# Minibinder variants against an HTH merR-type domain-containing protein

The target is an HTH merR-type domain-containing protein from the Rhizobium/Agrobacterium group.

Target sequence: MRFDTSQILELAGISKEMLRHWKRALPPLFGRDGRSDRYSYADLVALCAIAQAVTRLTIPVSRFTDNAVWLFEEIERQLKPGGALLILCILPDRLTFLTERELLNVEAGSFIRLDVVVNRLNTRAFSEGEHPKEAQLDLPFRDAKIMGMRITQRS

Starting binder: SAYEAALRYARRYIREHGGDPDDLAELAIMVYNAARLQNFTPEQRERLARIHGDASGDLARPERILLA

The two are predicted to dock like this:
């Protein structure tokens, strides 16, 4: 399942202008400049984490440029079975993921808890299935936002 | 396991709504993460239990999804 541009703007809470800038600043987003752009769930989680850094912590997106490929790949790994959702630490000299215990040894930096990012994203994404007019499917997924599109099979 | 339960849910969801089978793994990952972080409301958890069916009694309870 793939998210379109309008879905990631809404779910990550970023403007179209921010995304345009990030497409030039973040290597995993290079080459995405069409209306048919598609984003994975892991892409969306990564964008949500970067959005927290940029909008709430006033960290320029350029801090992620050199490590963005690693960041997107590591987030994908952490979302899979066997992976733990760790704490993204934005340190003066590097980006890294740490456990809560390891964070205790950090002298200075900012952090973003990936589990909190995922939790908030999923809460927004899974609540729309309770729409009163729908066939009472009451599914945990938002019909238009999480599936990336309407079901492609003819009704 | 919790991931195996999420896979069964994703397969059923795709089948029931005519979704794209190629999205199975990604949907399962989304469900898996929602379950391990307990993002579901009580109503959503009950619906997940019904979808898992009677054959998976222990896995039909939301808290059991997290025990894999």
């Amino acid at each position: 399942m793939r998210f379109d541009t309008s879905q990631i703007l809404e779910l990550a809470g970023i403007s179209k202008e921010m995304l345009r800038h990030w497409k030039r600043a973040l290597p995993p987003l290079f080459g995405r400049d069409g209306r048919s752009d598609r984003y994975s769930y892991a892409d969306l989680v990564a964008l949500c984490a970067i959005a927290q850094a940029v909008t709430r912590l006033t960290i320029p997106v350029s801090r992620f440029t050199d490590n963005a490929v690693w960041l997107f790949e590591e987030i994908e790994r952490q979302l899979k079975p066997g992976g733990a959702l760790l704490i993204l630490c934005i340190l003066p000299d590097r980006l890294t993921f740490l456990t809560e215990r390891e964070l205790l040894n950090v002298e200075a930096g900012s952090f973003i808890r990936l589990d909190v990012v995922v939790n908030r994203l999923n809460t927004r994404a899974f609540s729309e299935g309770e729409h009163p007019k729908e066939a009472q499917l009451d599914l945990p997924f938002r019909d238009a936002k999480i599936m990336g599109m309407r079901i492609t099979q003819r009704s | 396991s919790a991931y195996e339960a999420a896979l069964r849910y994703a397969r059923r969801y795709i089948r029931e709504h005519g979704g794209d089978p190629d999205d199975l793994a990604e949907l399962a990952i989304m469900v898996y993460n929602a379950a391990r972080l307990q993002n579901f409301t009580p109503e959503q958890r009950e619906r997940l239990a019904r979808i898992h069916g009677d054959a998976s009694g222990d896995l039909a309870r939301p808290e059991r999804i997290l025990l894999a």

All structures and binding outcomes here are computed predictions, and none has been tested experimentally.

## Binder helix 2 at the target's Gln78–Leu85 segment

For binding to the target, R36E is predicted to be strongly detrimental. In helix 2 of the starting design, the first incumbent, Arg36 hydrogen-bonds to the target backbone at Gln78 and Gly83 and rests against Leu85. The mutant has no reliable bound model, probably because a carboxylate cannot donate hydrogen bonds to backbone carbonyls.

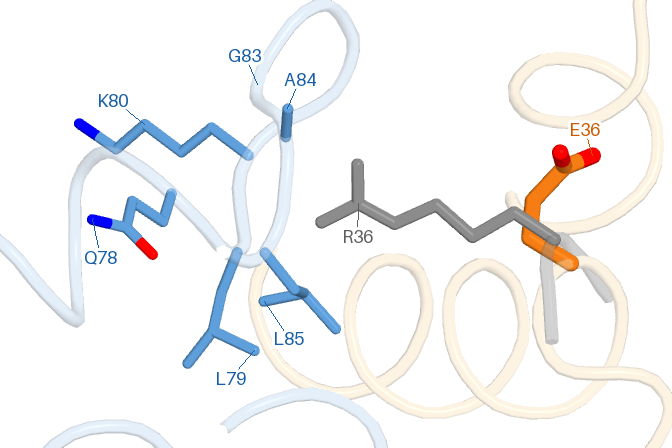
R36E near target Gln78, Gly83 and Leu85, with the old side chain gray, the new one orange and target residues blue. These views use one predicted model apiece and draw its polar contacts as dashes; the text counts only contacts that most of the models share.

R36Q, compared with the incumbent, is predicted to reduce affinity sharply. Again no dependable complex emerges. Glutamine can donate hydrogen bonds, so the site appears also to need arginine's reach or positive charge.

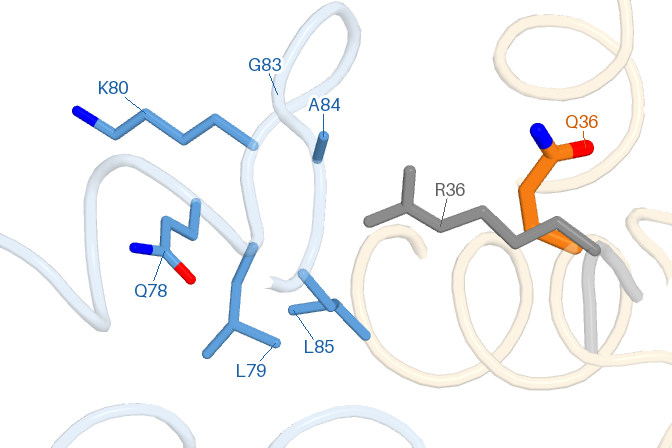
R36Q beside target Gln78, Gly83 and Leu85.

Modeling suggests that, upon R36K, the binder loses affinity. Lys36 keeps the bond to target Gly83 but gives up Gln78 and Leu85. Binder Asn33 also stops packing against target Leu79, while binder Asn39 gains a hydrogen bond to target Asn122. A long, positive side chain seems a partial substitute, but lysine's amine lacks the breadth of arginine's guanidinium group.

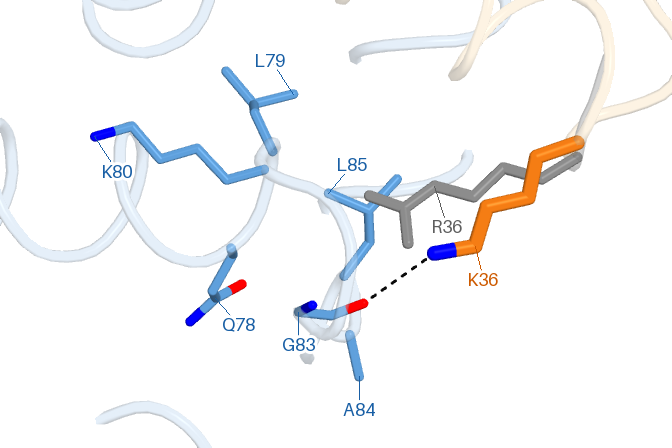
R36K with target Gln78, Gly83 and Leu85.

## Binder helix 1 and the target's N-terminal region

Y9G is predicted to be detrimental to binding. Tyr9, in helix 1, lies against target Phe141, whereas Gly9 makes no lasting contact. The binder shifts, and its Asp23 packing and Glu26 hydrogen bond with target Met1 are lost. Both the missing ring and glycine's poor helix propensity may contribute.

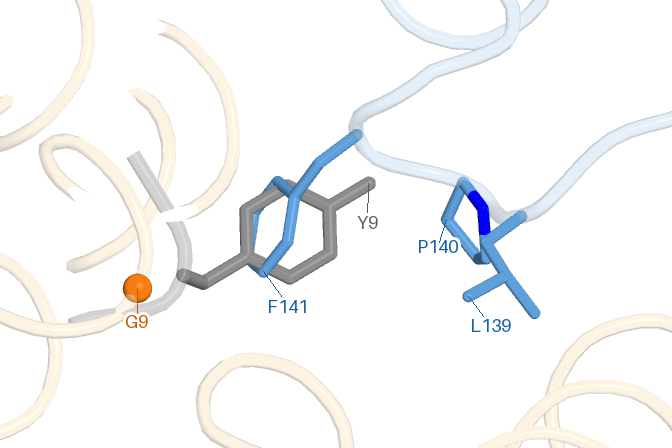
Y9G near target Leu139, Pro140 and Phe141.

Relative to the incumbent, E26L is expected to weaken affinity greatly. Glu26, in helix 2, hydrogen-bonds to the target backbone at Met1 and Tyr41 and lies against those residues and Ser40. With leucine, the binder cannot be placed with confidence. A nonpolar side chain cannot accept these bonds, which likely help anchor the helix.

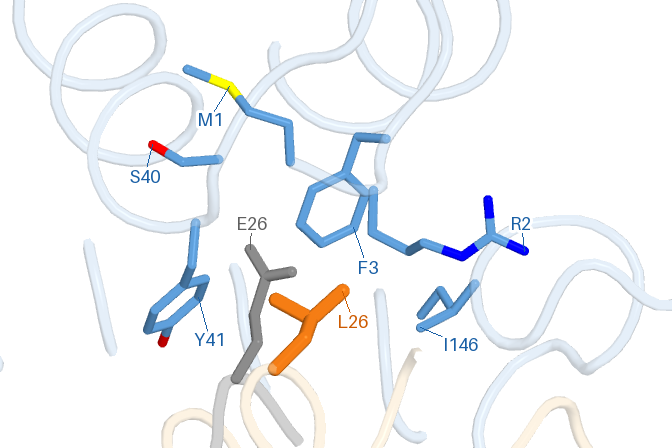
E26L among target Met1, Ser40 and Tyr41.

## The C-terminal end of binder helix 2, and helix 3

Modeling suggests that R36Y costs the binder much of its affinity. No credible complex replaces the one in which Arg36 links target Gln78 and Gly83. Tyrosine is long and can donate a hydrogen bond, but it is neutral and probably too rigid to follow arginine's path.

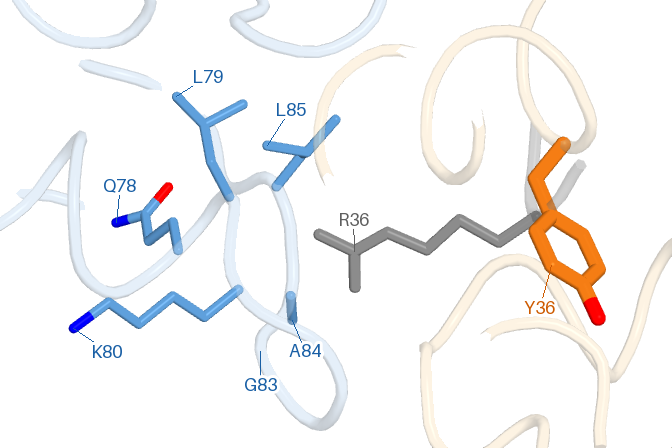
R36Y beside target Gln78, Gly83 and Leu85.

For binding, L37H is predicted to be highly unfavorable. Leu37, in helix 2, sits against target Leu85, Val118 and Asn119, and the mutant's placement is uncertain. A flat, polar imidazole is plausibly a poor match for this largely aliphatic patch.

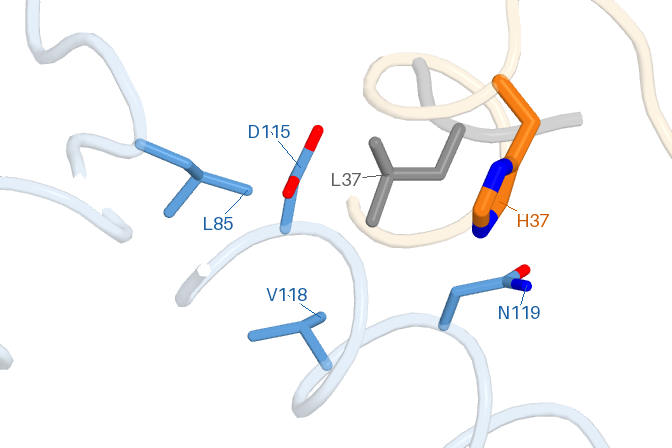
L37H, overlaid on the earlier design's pose, with target Leu85, Val118 and Asn119.

R47K, compared with the incumbent, is predicted to roughly preserve affinity. Arg47, in helix 3, only grazes target Leu139, and Lys47 has no persistent partner. The binder repositions, with its Tyr13 meeting target Asp143 and its Asn39 hydrogen-bonding to target Asn122. Position 47 appears peripheral, and the change is not kept.

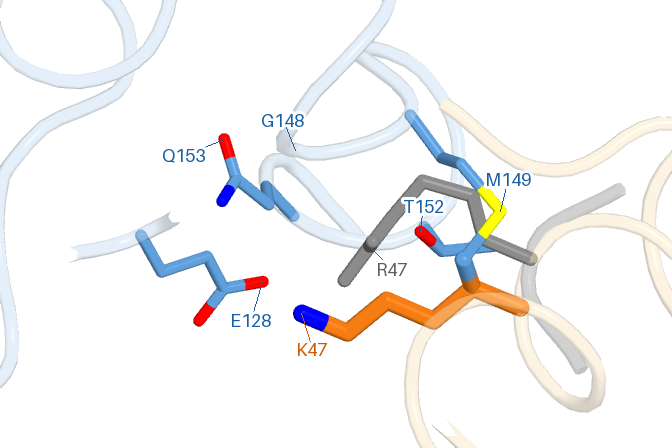
R47K, with the old binder overlaid on the new pose, near target Glu128, Met149 and Thr152.

Modeling suggests that, upon L37S, affinity falls steeply. The mutant yields no trustworthy bound structure. Small, polar serine presumably leaves target Leu85 and Val118 without the hydrophobic cover that leucine provides.

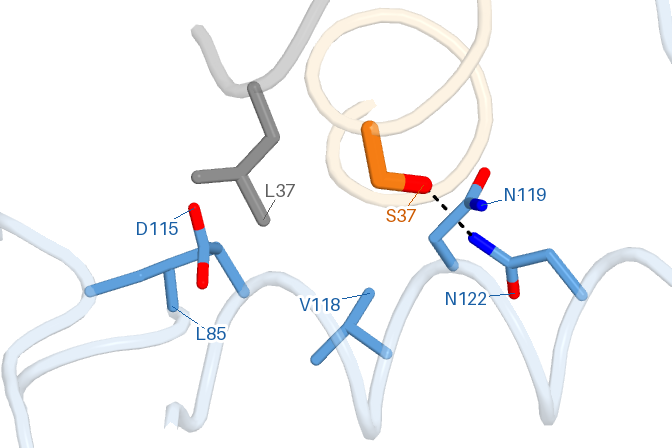
L37S facing target Leu85, Val118 and Asn119.

## The target-facing side of binder helix 2

For binding to the target, A34F is predicted to be beneficial. Ala34, in helix 2, touches target Asn122 and Phe126, and Phe34 engages the same residues as the binder shifts. The ring probably buries more surface than a methyl group and gives Phe126 an aromatic partner. This mutant becomes the incumbent.

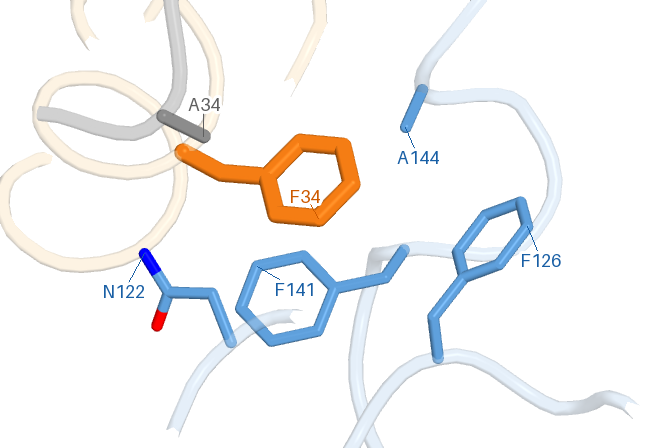
A34F with target Asn122 and Phe126.

Against the new incumbent, M30L is predicted to reduce affinity substantially. Met30, in the middle of helix 2, nestles against target Met1, Phe3 and Tyr41. Leu30 keeps Tyr41 but trades the others for Phe141, and in the altered pose binder Glu26 no longer packs against Tyr41. Leucine is also hydrophobic, so the likely problem is its shorter, branched shape.

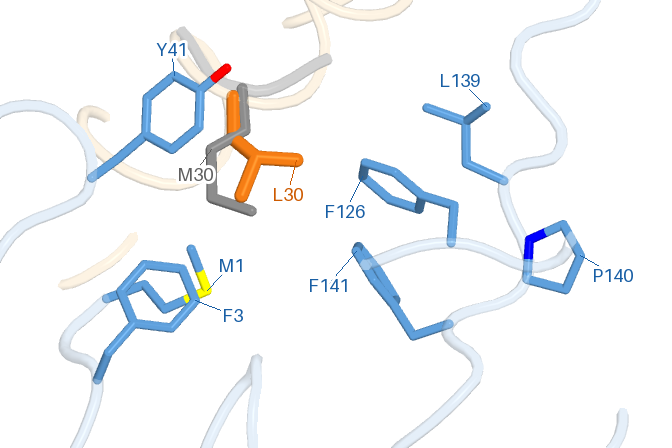
M30L among target Met1, Phe3, Tyr41 and Phe141.

Modeling suggests that, upon D23E, the binder gains affinity. Asp23, near the start of helix 2, touches target Met1 and hydrogen-bonds to its backbone, whereas Glu23 merely brushes Met1 and Arg2. These local contacts do not explain the gain, but the accompanying repositioning may. Binder Ala6 now meets target Phe126, and binder Tyr9 meets Ala125 and Phe126, although binder Tyr3 leaves target Pro81 and binder Glu26 loses its packing on Tyr41. The incumbent now carries A34F and D23E.

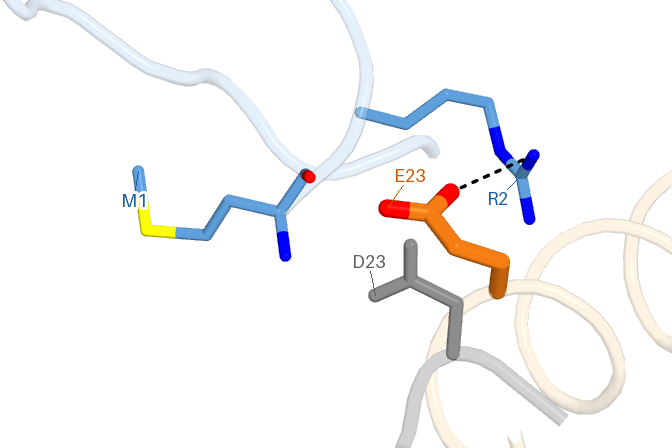
D23E next to target Met1 and Arg2.

L37Y is predicted to be severely detrimental to binding. In the incumbent, Leu37 contacts target Leu85, Asp115, Val118 and Asn119. Tyr37 retains only Asp115, and the binder is displaced. Together with the histidine and serine mutants, this suggests that the site needs a medium-sized aliphatic side chain.

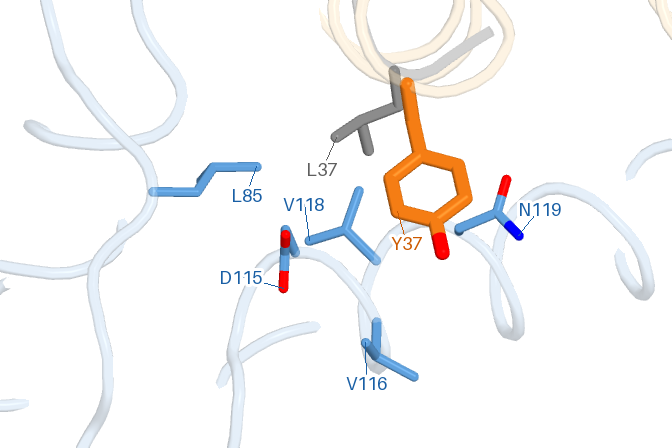
L37Y with target Leu85, Asp115, Val118 and Asn119.

## Around target Phe126

Y9F, compared with the incumbent, is expected to leave affinity about the same. Phe9 keeps tyrosine's contacts with target Ala125 and Phe126 and adds Met1, whose backbone also forms a hydrogen bond with that of binder Glu23. The ring, which glycine lacks, seems to matter more than the hydroxyl. Tyr9 stays.

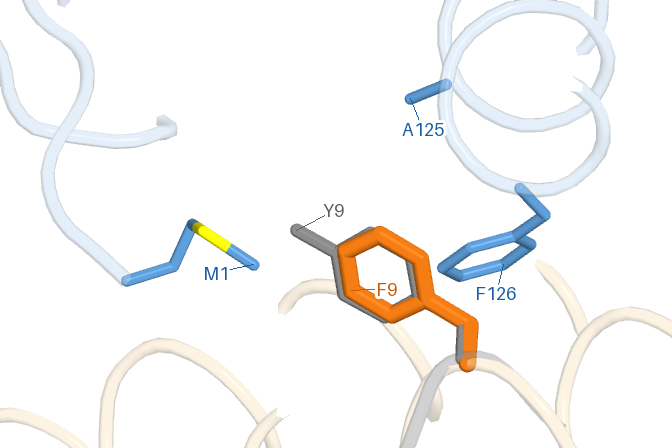
Y9F, with the old binder overlaid on the new pose, beside target Met1, Ala125 and Phe126.

Modeling suggests that M30I brings a large loss of affinity. Met30 now contacts target Phe3, Tyr41 and Phe126, and its backbone hydrogen-bonds to Asn122. Ile30 keeps all of these except Phe3, while the binder moves and its Glu26 regains packing on target Tyr41. Both branched replacements lose Phe3, which suggests that methionine's slender, flexible chain is needed to reach it.

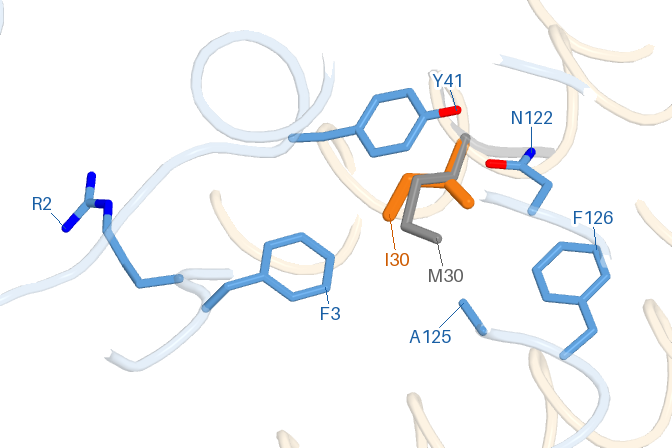
M30I among target Phe3, Tyr41, Asn122 and Phe126.

For binding, F34W is predicted to be detrimental. Trp34 keeps phenylalanine's contacts with target Asn122, Thr123 and Phe126 and extends to Asn119, and binder Glu23 gains a backbone hydrogen bond with target Met1. However, binder Ala6 parts from target Phe126, and binder Met30 from target Phe3. The larger indole may disturb neighboring packing, making phenylalanine the best fit of the sizes tried.

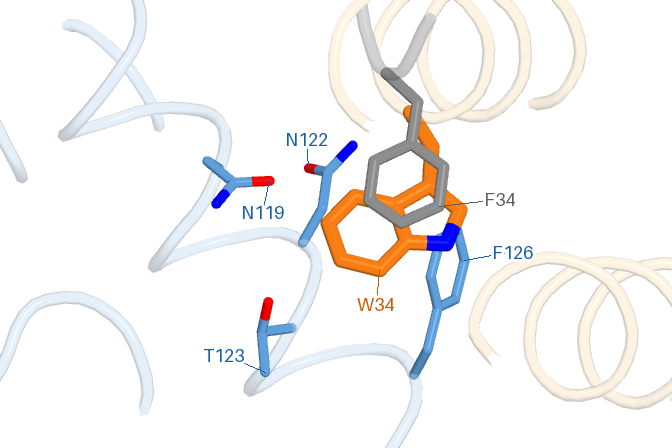
F34W against target Asn119, Asn122, Thr123 and Phe126.

## The periphery of the interface

R8N is predicted to largely preserve the incumbent's affinity. Arg8, in helix 1, has no stable target partner in this design, and Asn8 only skims target Glu130. Binder Glu26 gains a hydrogen bond to the backbone of target Met1, with no clear net effect. Arg8 is retained.

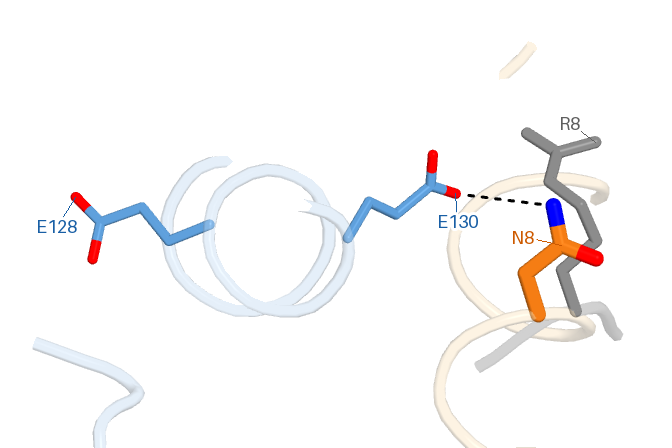
R8N near target Glu128 and Glu130.

Modeling suggests that, upon L59E, the binder gains affinity. Position 59 lies in a binder loop, and neither leucine nor glutamate makes sustained contact with the target, so the contacts do not explain the result. An indirect effect on the loop or on overall charge is possible. The change is kept.

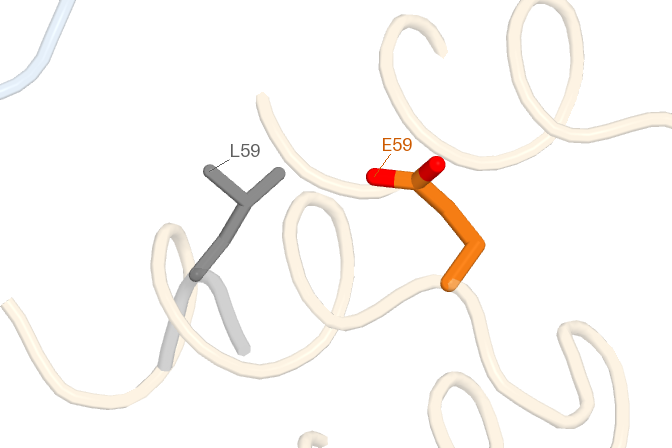
L59E, with the old binder overlaid on the new pose and no target residue close enough to be drawn.

## The resulting interface

The best design combines D23E, A34F and L59E. It is predicted to bind far better than the starting design, and its interface is modeled with confidence.

Final binder: SAYEAALRYARRYIREHGGDPDELAELAIMVYNFARLQNFTPEQRERLARIHGDASGDEARPERILLA

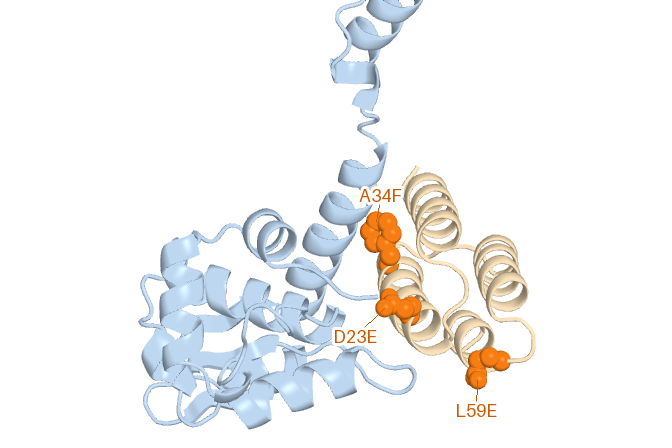
The final complex, with the target pale blue, the binder pale orange and the side chains that differ from the start shown as orange spheres.

The predictions favor a binder whose helix 2 holds a hydrophobic center between polar anchors on the target backbone. At one end, Glu26 bonds to target Tyr41 in the final model, and the nearby Glu23, preferred over aspartate, bonds to Met1. At the other, Arg36 bonds to target Gln78 and Gly83. In the center, the models favor unbranched Met30 reaching target Phe3, Phe34 against target Asn122 and Phe126, and aliphatic Leu37 against target Leu85 and Val118.

In helix 1, either tyrosine or phenylalanine suits position 9, beside target Ala125 and Phe126. Positions 8 and 47 tolerate the changes tried, although Arg8 forms a salt bridge with target Glu130 in the final model. Glutamate is favored over leucine at position 59 for reasons that remain unclear.

The predictions argue against replacing Arg36, even with lysine, and against a nonpolar residue at 26, glycine at 9, branched side chains at 30, tryptophan at 34, and small polar or aromatic residues at 37. At this target, shape appears to matter as much as chemical class.